Student: How does an antibody grip a site where charged side chains sit among hydrophobic ones?

Tutor: It has to cover the nonpolar surface without stranding a charge away from water or a partner. That is the problem posed by our target, the Mrr-like N-terminal domain of a restriction system protein from Bacillota. All structures and binding effects here are computed, with no experimental test.

Student: The target sequence is: MGHKNYYFPEKNVLKEATIEAIKELGGTATTQQINTKVAELLKLSEEILTLEDESGIGTMYEYRMRWIRTELKGKILNPKRGIWVLPEDKE

The starting antibody Fv is: VH: EVKLVESGGGLVQPGGSLRLSCATSGFTDEIKRMAWVRQPPGKALEWLAFIRQFALVVTTDYSASVKGRFTISRDNSQSILYLQMNTLRAEDSATYYCARNIAGATRSQYWGQGTLVTVSA VL: QVLMTQTPLSLPVSLGDQASISCRSSQSLLHNQGNNLLEWYLQKPGQSPKLLIYKATNRASGVPDRFSGSGSGTDFTLKISRVEAEDLGVYYCFQHYKAPYTFGGGTKLEIK

Structure prediction before any mutation:
């Protein structure tokens, strides 16, 4: 039986949404474009998007998404600071 | 060989319901990144709905013209995408296509051949 | 909602002619990284649509090089350098920049 994470999406959800976001953005995207598109795709609420991280300086969403991109290195490419690219699809 | 085949179209009265099926084959993964697009006779294509999956989470999007009346869903065990159409109107008369990978920067896009729905008294 | 306007509605040609089809969007389809989220489709008579061009300028797999897409932002053009019989049908532009996603009204390419 599935259980909804009422406050924050699971890592695997965020990873797959990140890949889809870059794809729908044309295969190349900035960090900001990815974070915005993922929020749109997952229909994340303003409540979730504004939850502060432990430091109180940034948001939990921004913190988690940095980690997600790090874990996706190898599946997504980072040729320049702040720029993320999907490898070309195989036919 | 990747293949999409729509079925379930036919004649239905206004206010009625109909469920379209899109049988998918030749994919190795779950049903995702799939859409319904319709085309009334002699008119332009209209995107209707999109289904996405992210691990265990499934999200859907609809055009304003069908939101609240139509539901996109899937059965991964049977490899079938569905469109449940309720409260049908004459303007819903069209050929209905299922498609995979529209709205993405990809060269691997697939369409079915379409199924005709006619809403008429 | 992003409105997509195609011109002309009908484009009669002779085989071997160059053809040019215009698509205008009510708002920019350009992302900051230079990706225009604009696609071109061909629907031949009695067939389902087929993707021709993605990201405004990239040919899809198997699409001949006589097809080329150009433009950016709100103004886009599809050109066919030498029309062949297999190119006849209805051409649609499609935006996926912002949901709800929208097609243009279509341009019918037909023999004079």
């Amino acid at each position: 039986m599935g259980h909804k994470n009422y406050y924050f999406p699971e890592k695997n959800v965020l990873k797959e949404a990140t890949i889809e976001a870059i794809k729908e953005l044309g295969g190349t995207a900035t960090t900001q474009q990815i974070n915005t598109k993922v929020a749109e795709l997952l229909k994340l609420s303003e409540e979730i998007l504004t939850l502060e991280d432990e430091s109180g300086i940034g948001t939990m969403y921004e913190y988690r998404m940095r980690w997600i991109r790090t874990e996706l290195k190898g599946k997504i490419l980072n040729p320049k600071r702040g720029i993320w690219v999907l490898p070309e699809d195989k036919e | 060989e990747v293949k999409l085949v729509e079925s379930g179209g036919g004649l239905v009265q206004p206010g009625g319901s109909l469920r379209l099926s899109c049988a998918t084959s030749g994919f190795t993964d779950e049903i995702k990144r799939m859409a319904w697009v319709r085309q009334p006779p002699g008119k332009a294509l209209e995107w209707l709905a999109f289904i996405r999956q992210f691990a265990l989470v499934v999200t859907t999007d609809y055009s304003a013209s069908v939101k609240g009346r139509f539901t996109i869903s899937r059965d991964n065990s049977q490899s079938i995408l569905y469109l449940q159409m309720n409260t049908l109107r004459a303007e819903d008369s069209a050929t209905y296509y299922c498609a995979r990978n529209i709205a993405g920067a990809t060269r691997s896009q697939y369409w079915g051949q379409g199924t005709l729905v006619t809403v008429s008294a | 909602q992003v409105l997509m306007t195609q011109t002309p509605l009908s484009l009669p040609v002779s085989l071997g002619d160059q053809a040019s089809i215009s698509c205008r969007s009510s708002q920019s389809l350009l992302h900051n990284q230079g990706n225009n989220l604009l696609e071109w489709y061909l629907q031949k008579p009695g067939q389902s649509p087929k993707l021709l061009i993605y990201k405004a300028t990239n040919r899809a797999s198997g699409v001949p090089d006589r097809f080329s897409g150009s433009g950016s932002g709100t103004d886009f053009t599809l050109k066919i350098s030498r029309v062949e019989a297999e190119d006849l049908g209805v051409y649609y532009c499609f935006q996926h920049y912002k949901a709800p996603y929208t097609f243009g009204g279509g341009t019918k390419l037909e023999i004079k």

Tutor: Numbering runs sequentially along each chain. I call antibody residues heavy or light; all others are the target's. Each candidate is built on the best design so far and compared with it, and only improvements carry forward.

Student: What does heavy F54E do in CDR-H2?

Tutor: The modelled interaction gets much weaker. Heavy Phe54 lies against Val13, Ala17, Leu41 and Leu42, flanked by Glu16 and Glu20. The variant has no reliable placement, but a carboxylate probably suits neither the hydrophobic floor nor the acidic rim.

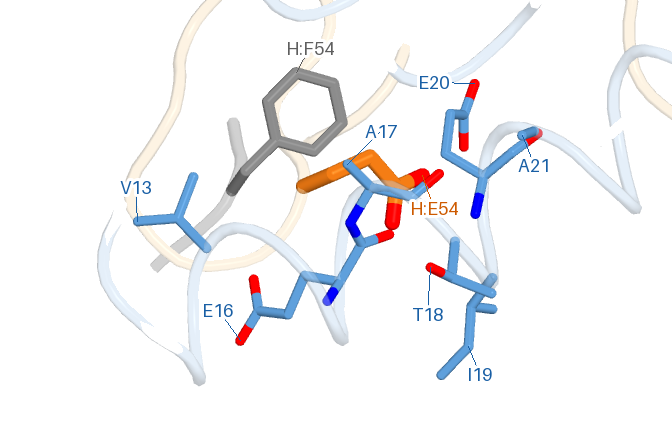
Heavy F54E overlaid on the earlier pose near Val13, Glu16 and Glu20, with the old side chain gray, the new orange and target residues blue. Each close-up shows one of several predicted models, with close polar atoms joined by dashes; the text goes by what most predictions agree on, which may be fewer bonds.

Student: And heavy A103K with light S61R?

Tutor: Together they greatly weaken the modelled interaction. Heavy Ala103 only grazes Glu24, and light Ser61 has no lasting contact. The resulting pose is uncertain, and neither change can be singled out.

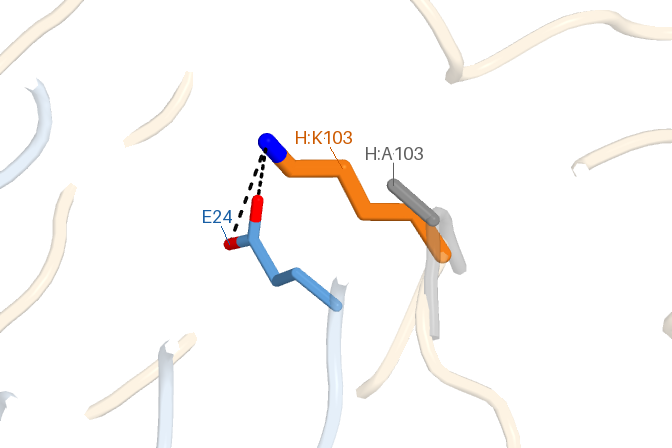
Heavy A103K beside Glu24.

Student: What about heavy R33K in CDR-H1?

Tutor: The modelled interaction is far weaker. Heavy Arg33 touches Lys23 and forms a salt bridge with Glu20. Lysine keeps the charge, yet gives no dependable pose, so charge alone seems insufficient.

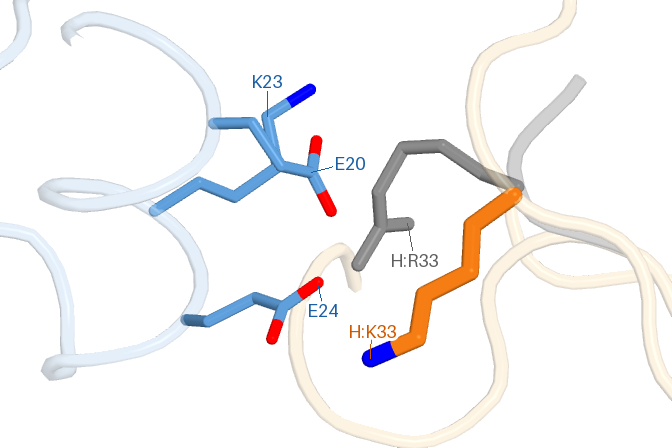
Heavy R33K overlaid on the earlier pose near Glu20, Lys23 and Glu24.

Student: Heavy R107F with light L37M?

Tutor: Predicted binding falls sharply. Heavy Arg107 rests against Glu91 and light Leu37 against Leu25. The new complex is too uncertain to show which replacement hurts.

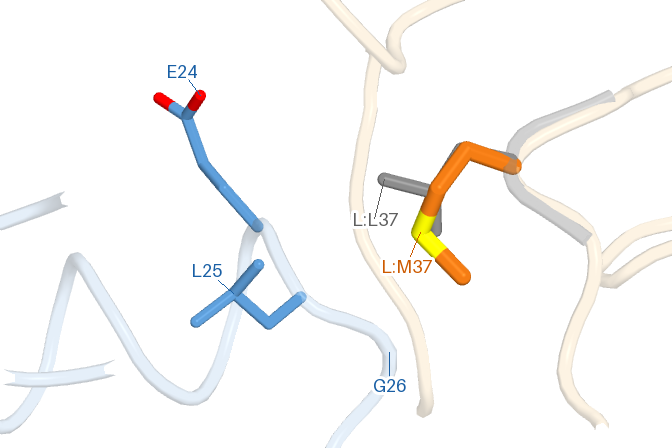
Light L37M near Glu24, Leu25 and Gly26.

Student: How does light H31L fare in CDR-L1?

Tutor: The modelled interaction gets much stronger, making this the best design so far. Leucine gives up histidine's hydrogen bond to Gln33 but still touches Gln33 and Leu25, and light His96 gains a hydrogen bond to the Glu24 backbone. A nonpolar side chain plausibly matches Leu25 better.

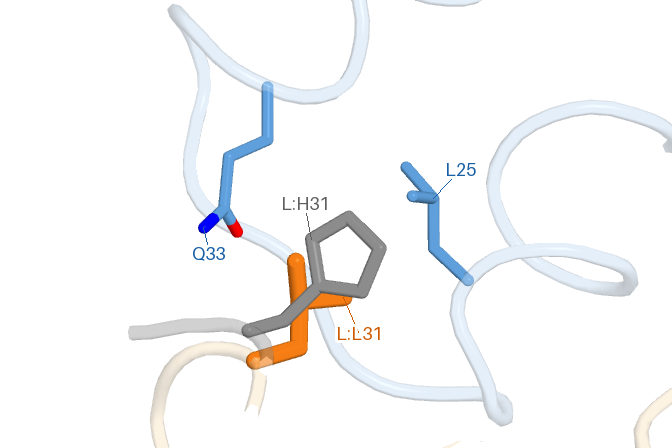
Light H31L beside Leu25 and Gln33.

Student: Heavy F54S with light N35R?

Tutor: That pair makes the modelled interaction far weaker. Heavy Ser54 hydrogen-bonds to Glu16 but leaves the hydrophobic patch. Light Arg35 touches Thr28, without asparagine's hydrogen bonds to the Leu25 and Thr28 backbone. Either loss could matter.

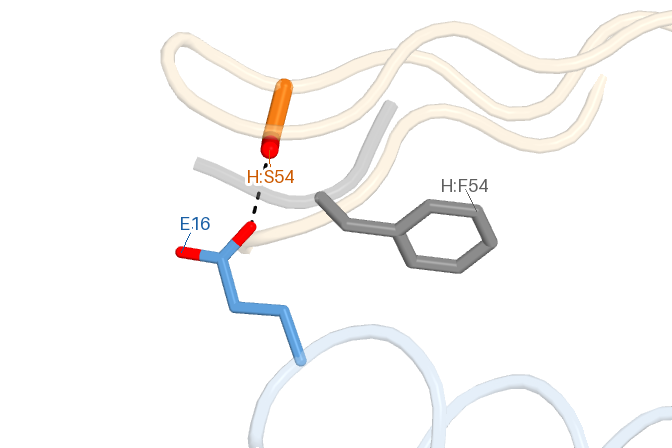
Heavy F54S near Glu16, with the old binder overlaid on the new pose.

Student: Heavy T106L with light N35S?

Tutor: The modelled interaction weakens greatly. Heavy Leu106 merely brushes Asp89, where threonine had no stable contact. Light Ser35 loses the backbone hydrogen bonds, perhaps being too short, and neighboring contacts with Gln33 disappear. The two changes cannot be separated.

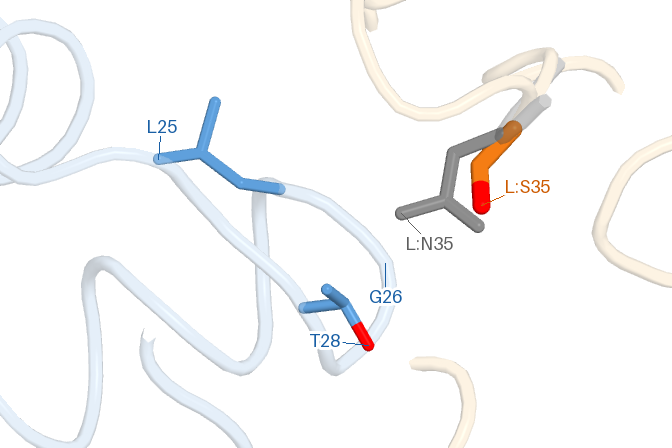
Light N35S near Leu25, Gly26 and Thr28.

Student: What happens with heavy R107W in CDR-H3?

Tutor: It leaves a much weaker modelled interaction. In the best design so far, heavy Arg107 pairs with Glu88. Tryptophan cannot form that salt bridge, which may be why no convincing pose emerges.

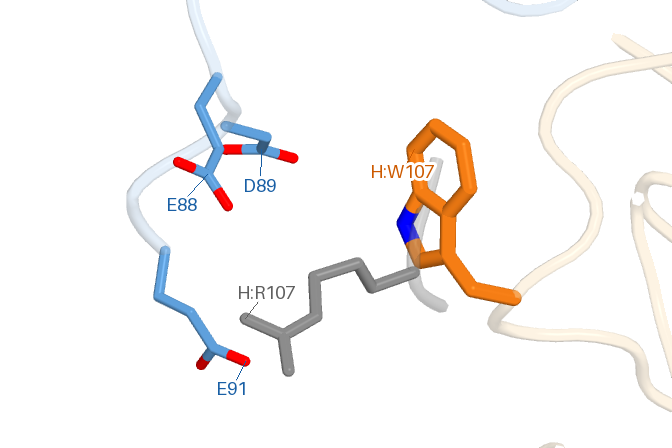
Heavy R107W near Glu88, Asp89 and Glu91.

Student: And heavy T59F in CDR-H2?

Tutor: Far weaker, by prediction. Heavy Thr59 hydrogen-bonds to the Leu41 backbone. Phenylalanine lacks the hydroxyl and may crowd the site, though the pose is too doubtful to tell.

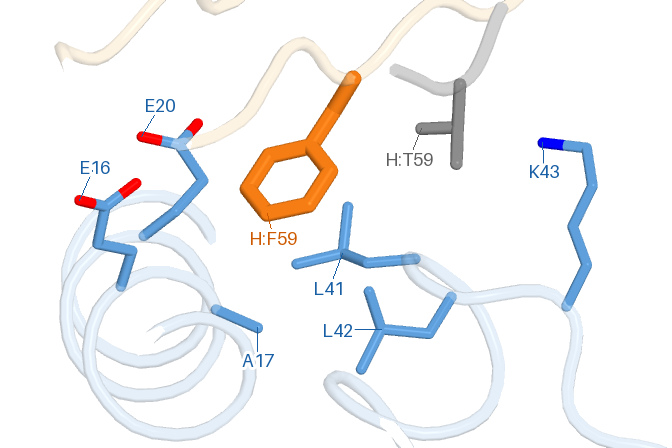
Heavy T59F near Leu41, Leu42 and Lys43.

Student: Light L31R?

Tutor: The modelled interaction gets weaker. Arginine still touches Leu25 but loses Gln33, while light Asn32 and Asn35 lose hydrogen bonds to Gln33 and Leu25, respectively. A long, charged side chain may unsettle this loop.

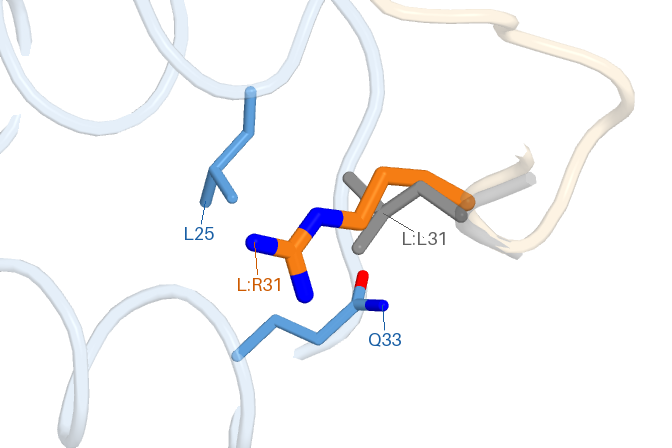
Light L31R beside Leu25 and Gln33.

Student: Heavy Q53R in CDR-H2?

Tutor: It weakens the modelled interaction considerably. Heavy Gln53 hardly reaches Glu16, and arginine yields no trustworthy pose despite that nearby acid. The contacts do not explain why.

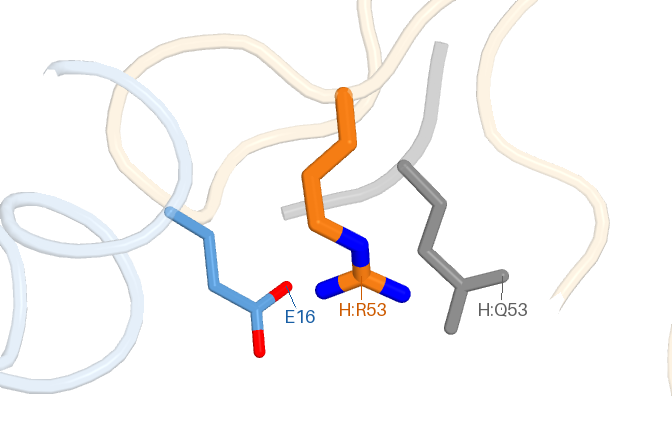
Heavy Q53R overlaid on the earlier pose near Glu16.

Student: What does heavy A105V do in CDR-H3?

Tutor: The modelled interaction gets stronger, so the change stays. Alanine touches Gly26 and makes a backbone-to-backbone hydrogen bond with Lys23, whereas valine only skims Lys23 here. These contacts leave the gain unexplained.

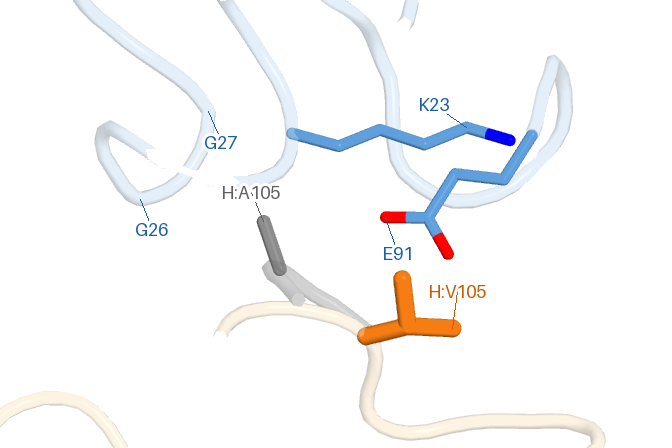
Heavy A105V near Lys23, Gly26 and Gly27.

Student: Light L37S in CDR-L1?

Tutor: A much weaker modelled interaction results. Serine loses leucine's contact with Leu25, light Asn35 shifts its hydrogen bond from Leu25 to Gly26, and light Leu31 leaves Gln33. Hydrophobic bulk here probably helps seat the loop.

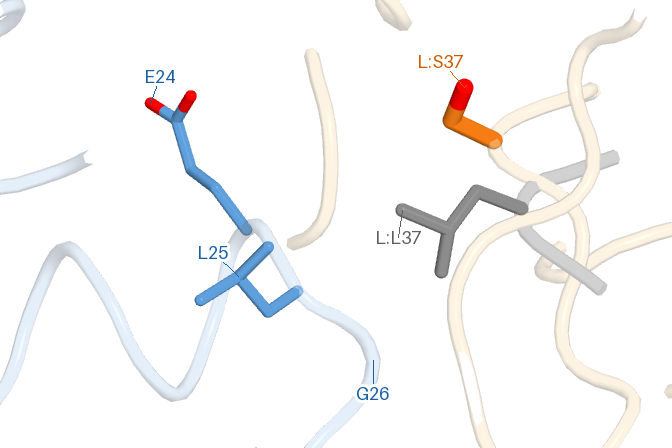
Light L37S near Glu24, Leu25 and Gly26.

Student: Light L37G with light K55R?

Tutor: The modelled interaction becomes far weaker. Glycine abandons Leu25, as serine does. Light Arg55 still touches Gly26 but lacks lysine's hydrogen bond to its backbone, so both changes may contribute.

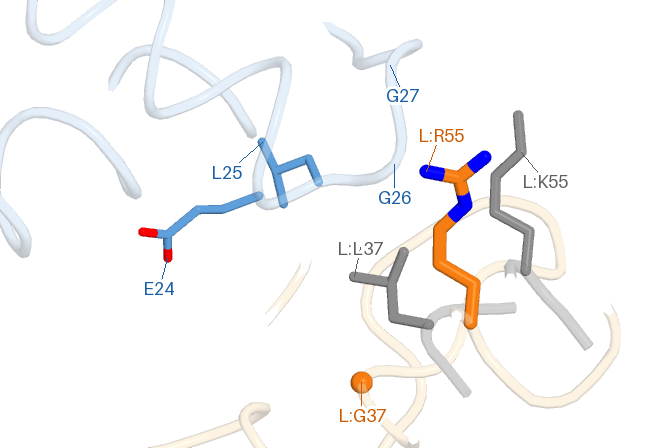
Light L37G and K55R near Leu25, Gly26 and Gly27.

Student: How about heavy F54Y?

Tutor: The added hydroxyl makes the modelled interaction much weaker. Tyrosine keeps most of phenylalanine's contacts but loses Leu41, and heavy Thr59 loses Leu42. As with glutamate and serine, polarity seems poorly tolerated here.

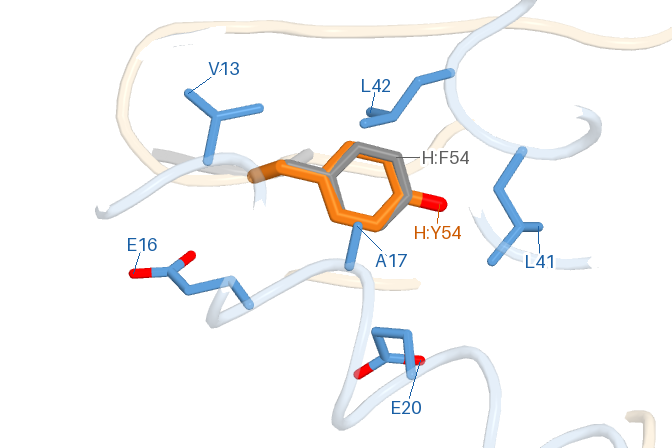
Heavy F54Y among Val13, Ala17, Leu41 and Leu42.

Student: Heavy R33L with heavy V57W?

Tutor: The modelled interaction strengthens, and both changes carry forward. Heavy Leu33 gives up arginine's salt bridges, by now to Glu20 and Glu24, while heavy Arg107 picks up Glu20. Heavy Val57 touches only Val13; tryptophan also reaches Asn5, Tyr7, Pro9, Leu42 and Leu44, and hydrogen-bonds to the Leu42 backbone. That wider coverage could explain the gain, but neither change appears alone.

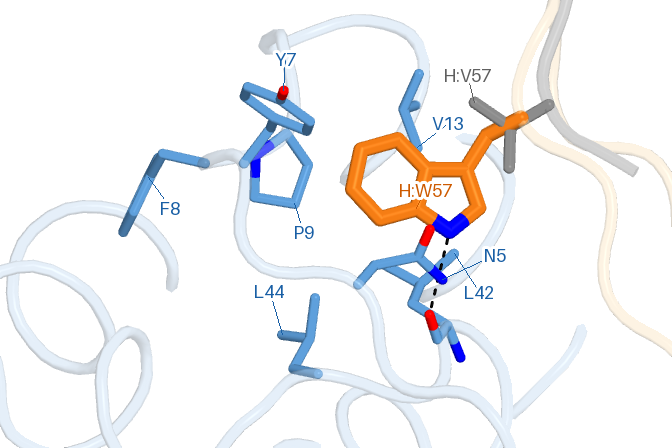
Heavy V57W among Tyr7, Pro9, Val13, Leu42 and Leu44.

Student: And light L31R on this background?

Tutor: The modelled interaction gets much weaker. Arginine, like leucine, touches Leu25, but heavy Val105 loses its backbone hydrogen bond with Lys23, present in the best design so far, and heavy Arg107 loses Glu20. The disturbance seems to spread across chains.

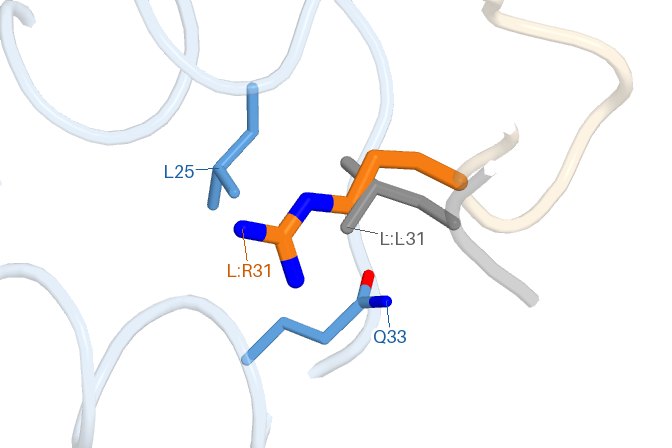
Light L31R near Leu25 and Gln33.

Student: Which design is best overall?

Tutor: The one with light H31L and heavy A105V, R33L and V57W. Its modelled interaction is far stronger than at the start, and its interface is confidently predicted.

Its sequence is: VH: EVKLVESGGGLVQPGGSLRLSCATSGFTDEIKLMAWVRQPPGKALEWLAFIRQFALWVTTDYSASVKGRFTISRDNSQSILYLQMNTLRAEDSATYYCARNIAGVTRSQYWGQGTLVTVSA VL: QVLMTQTPLSLPVSLGDQASISCRSSQSLLLNQGNNLLEWYLQKPGQSPKLLIYKATNRASGVPDRFSGSGSGTDFTLKISRVEAEDLGVYYCFQHYKAPYTFGGGTKLEIK

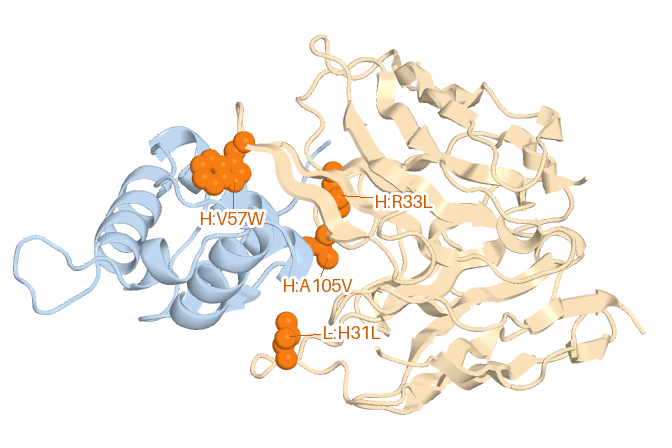
The final complex, with the target pale blue, the binder pale orange and side chains differing from the start as orange spheres.

Student: So what does this target want from a binder?

Tutor: The predictions favor nonpolar cover in two places. Heavy Phe54 and Trp57 lie over the patch around Val13 and Leu42, while light Leu31 and Leu37 meet Leu25. Valine is preferred to alanine at heavy 105.

Around these, they favor well-placed hydrogen bonds to the target backbone, from heavy Thr59 and light Asn35 and Lys55. Salt bridges join heavy Lys32 to Glu16, Arg52 to Glu24, Arg107 to Glu20 and Asp61 to Lys43, though only Arg107 among these is probed by a change.

They disfavor polar groups at heavy 54, small residues at light 37, arginine at light 31, and aromatic rings at heavy 59 or 107. Nor does a nearby glutamate guarantee that adding a positive charge helps.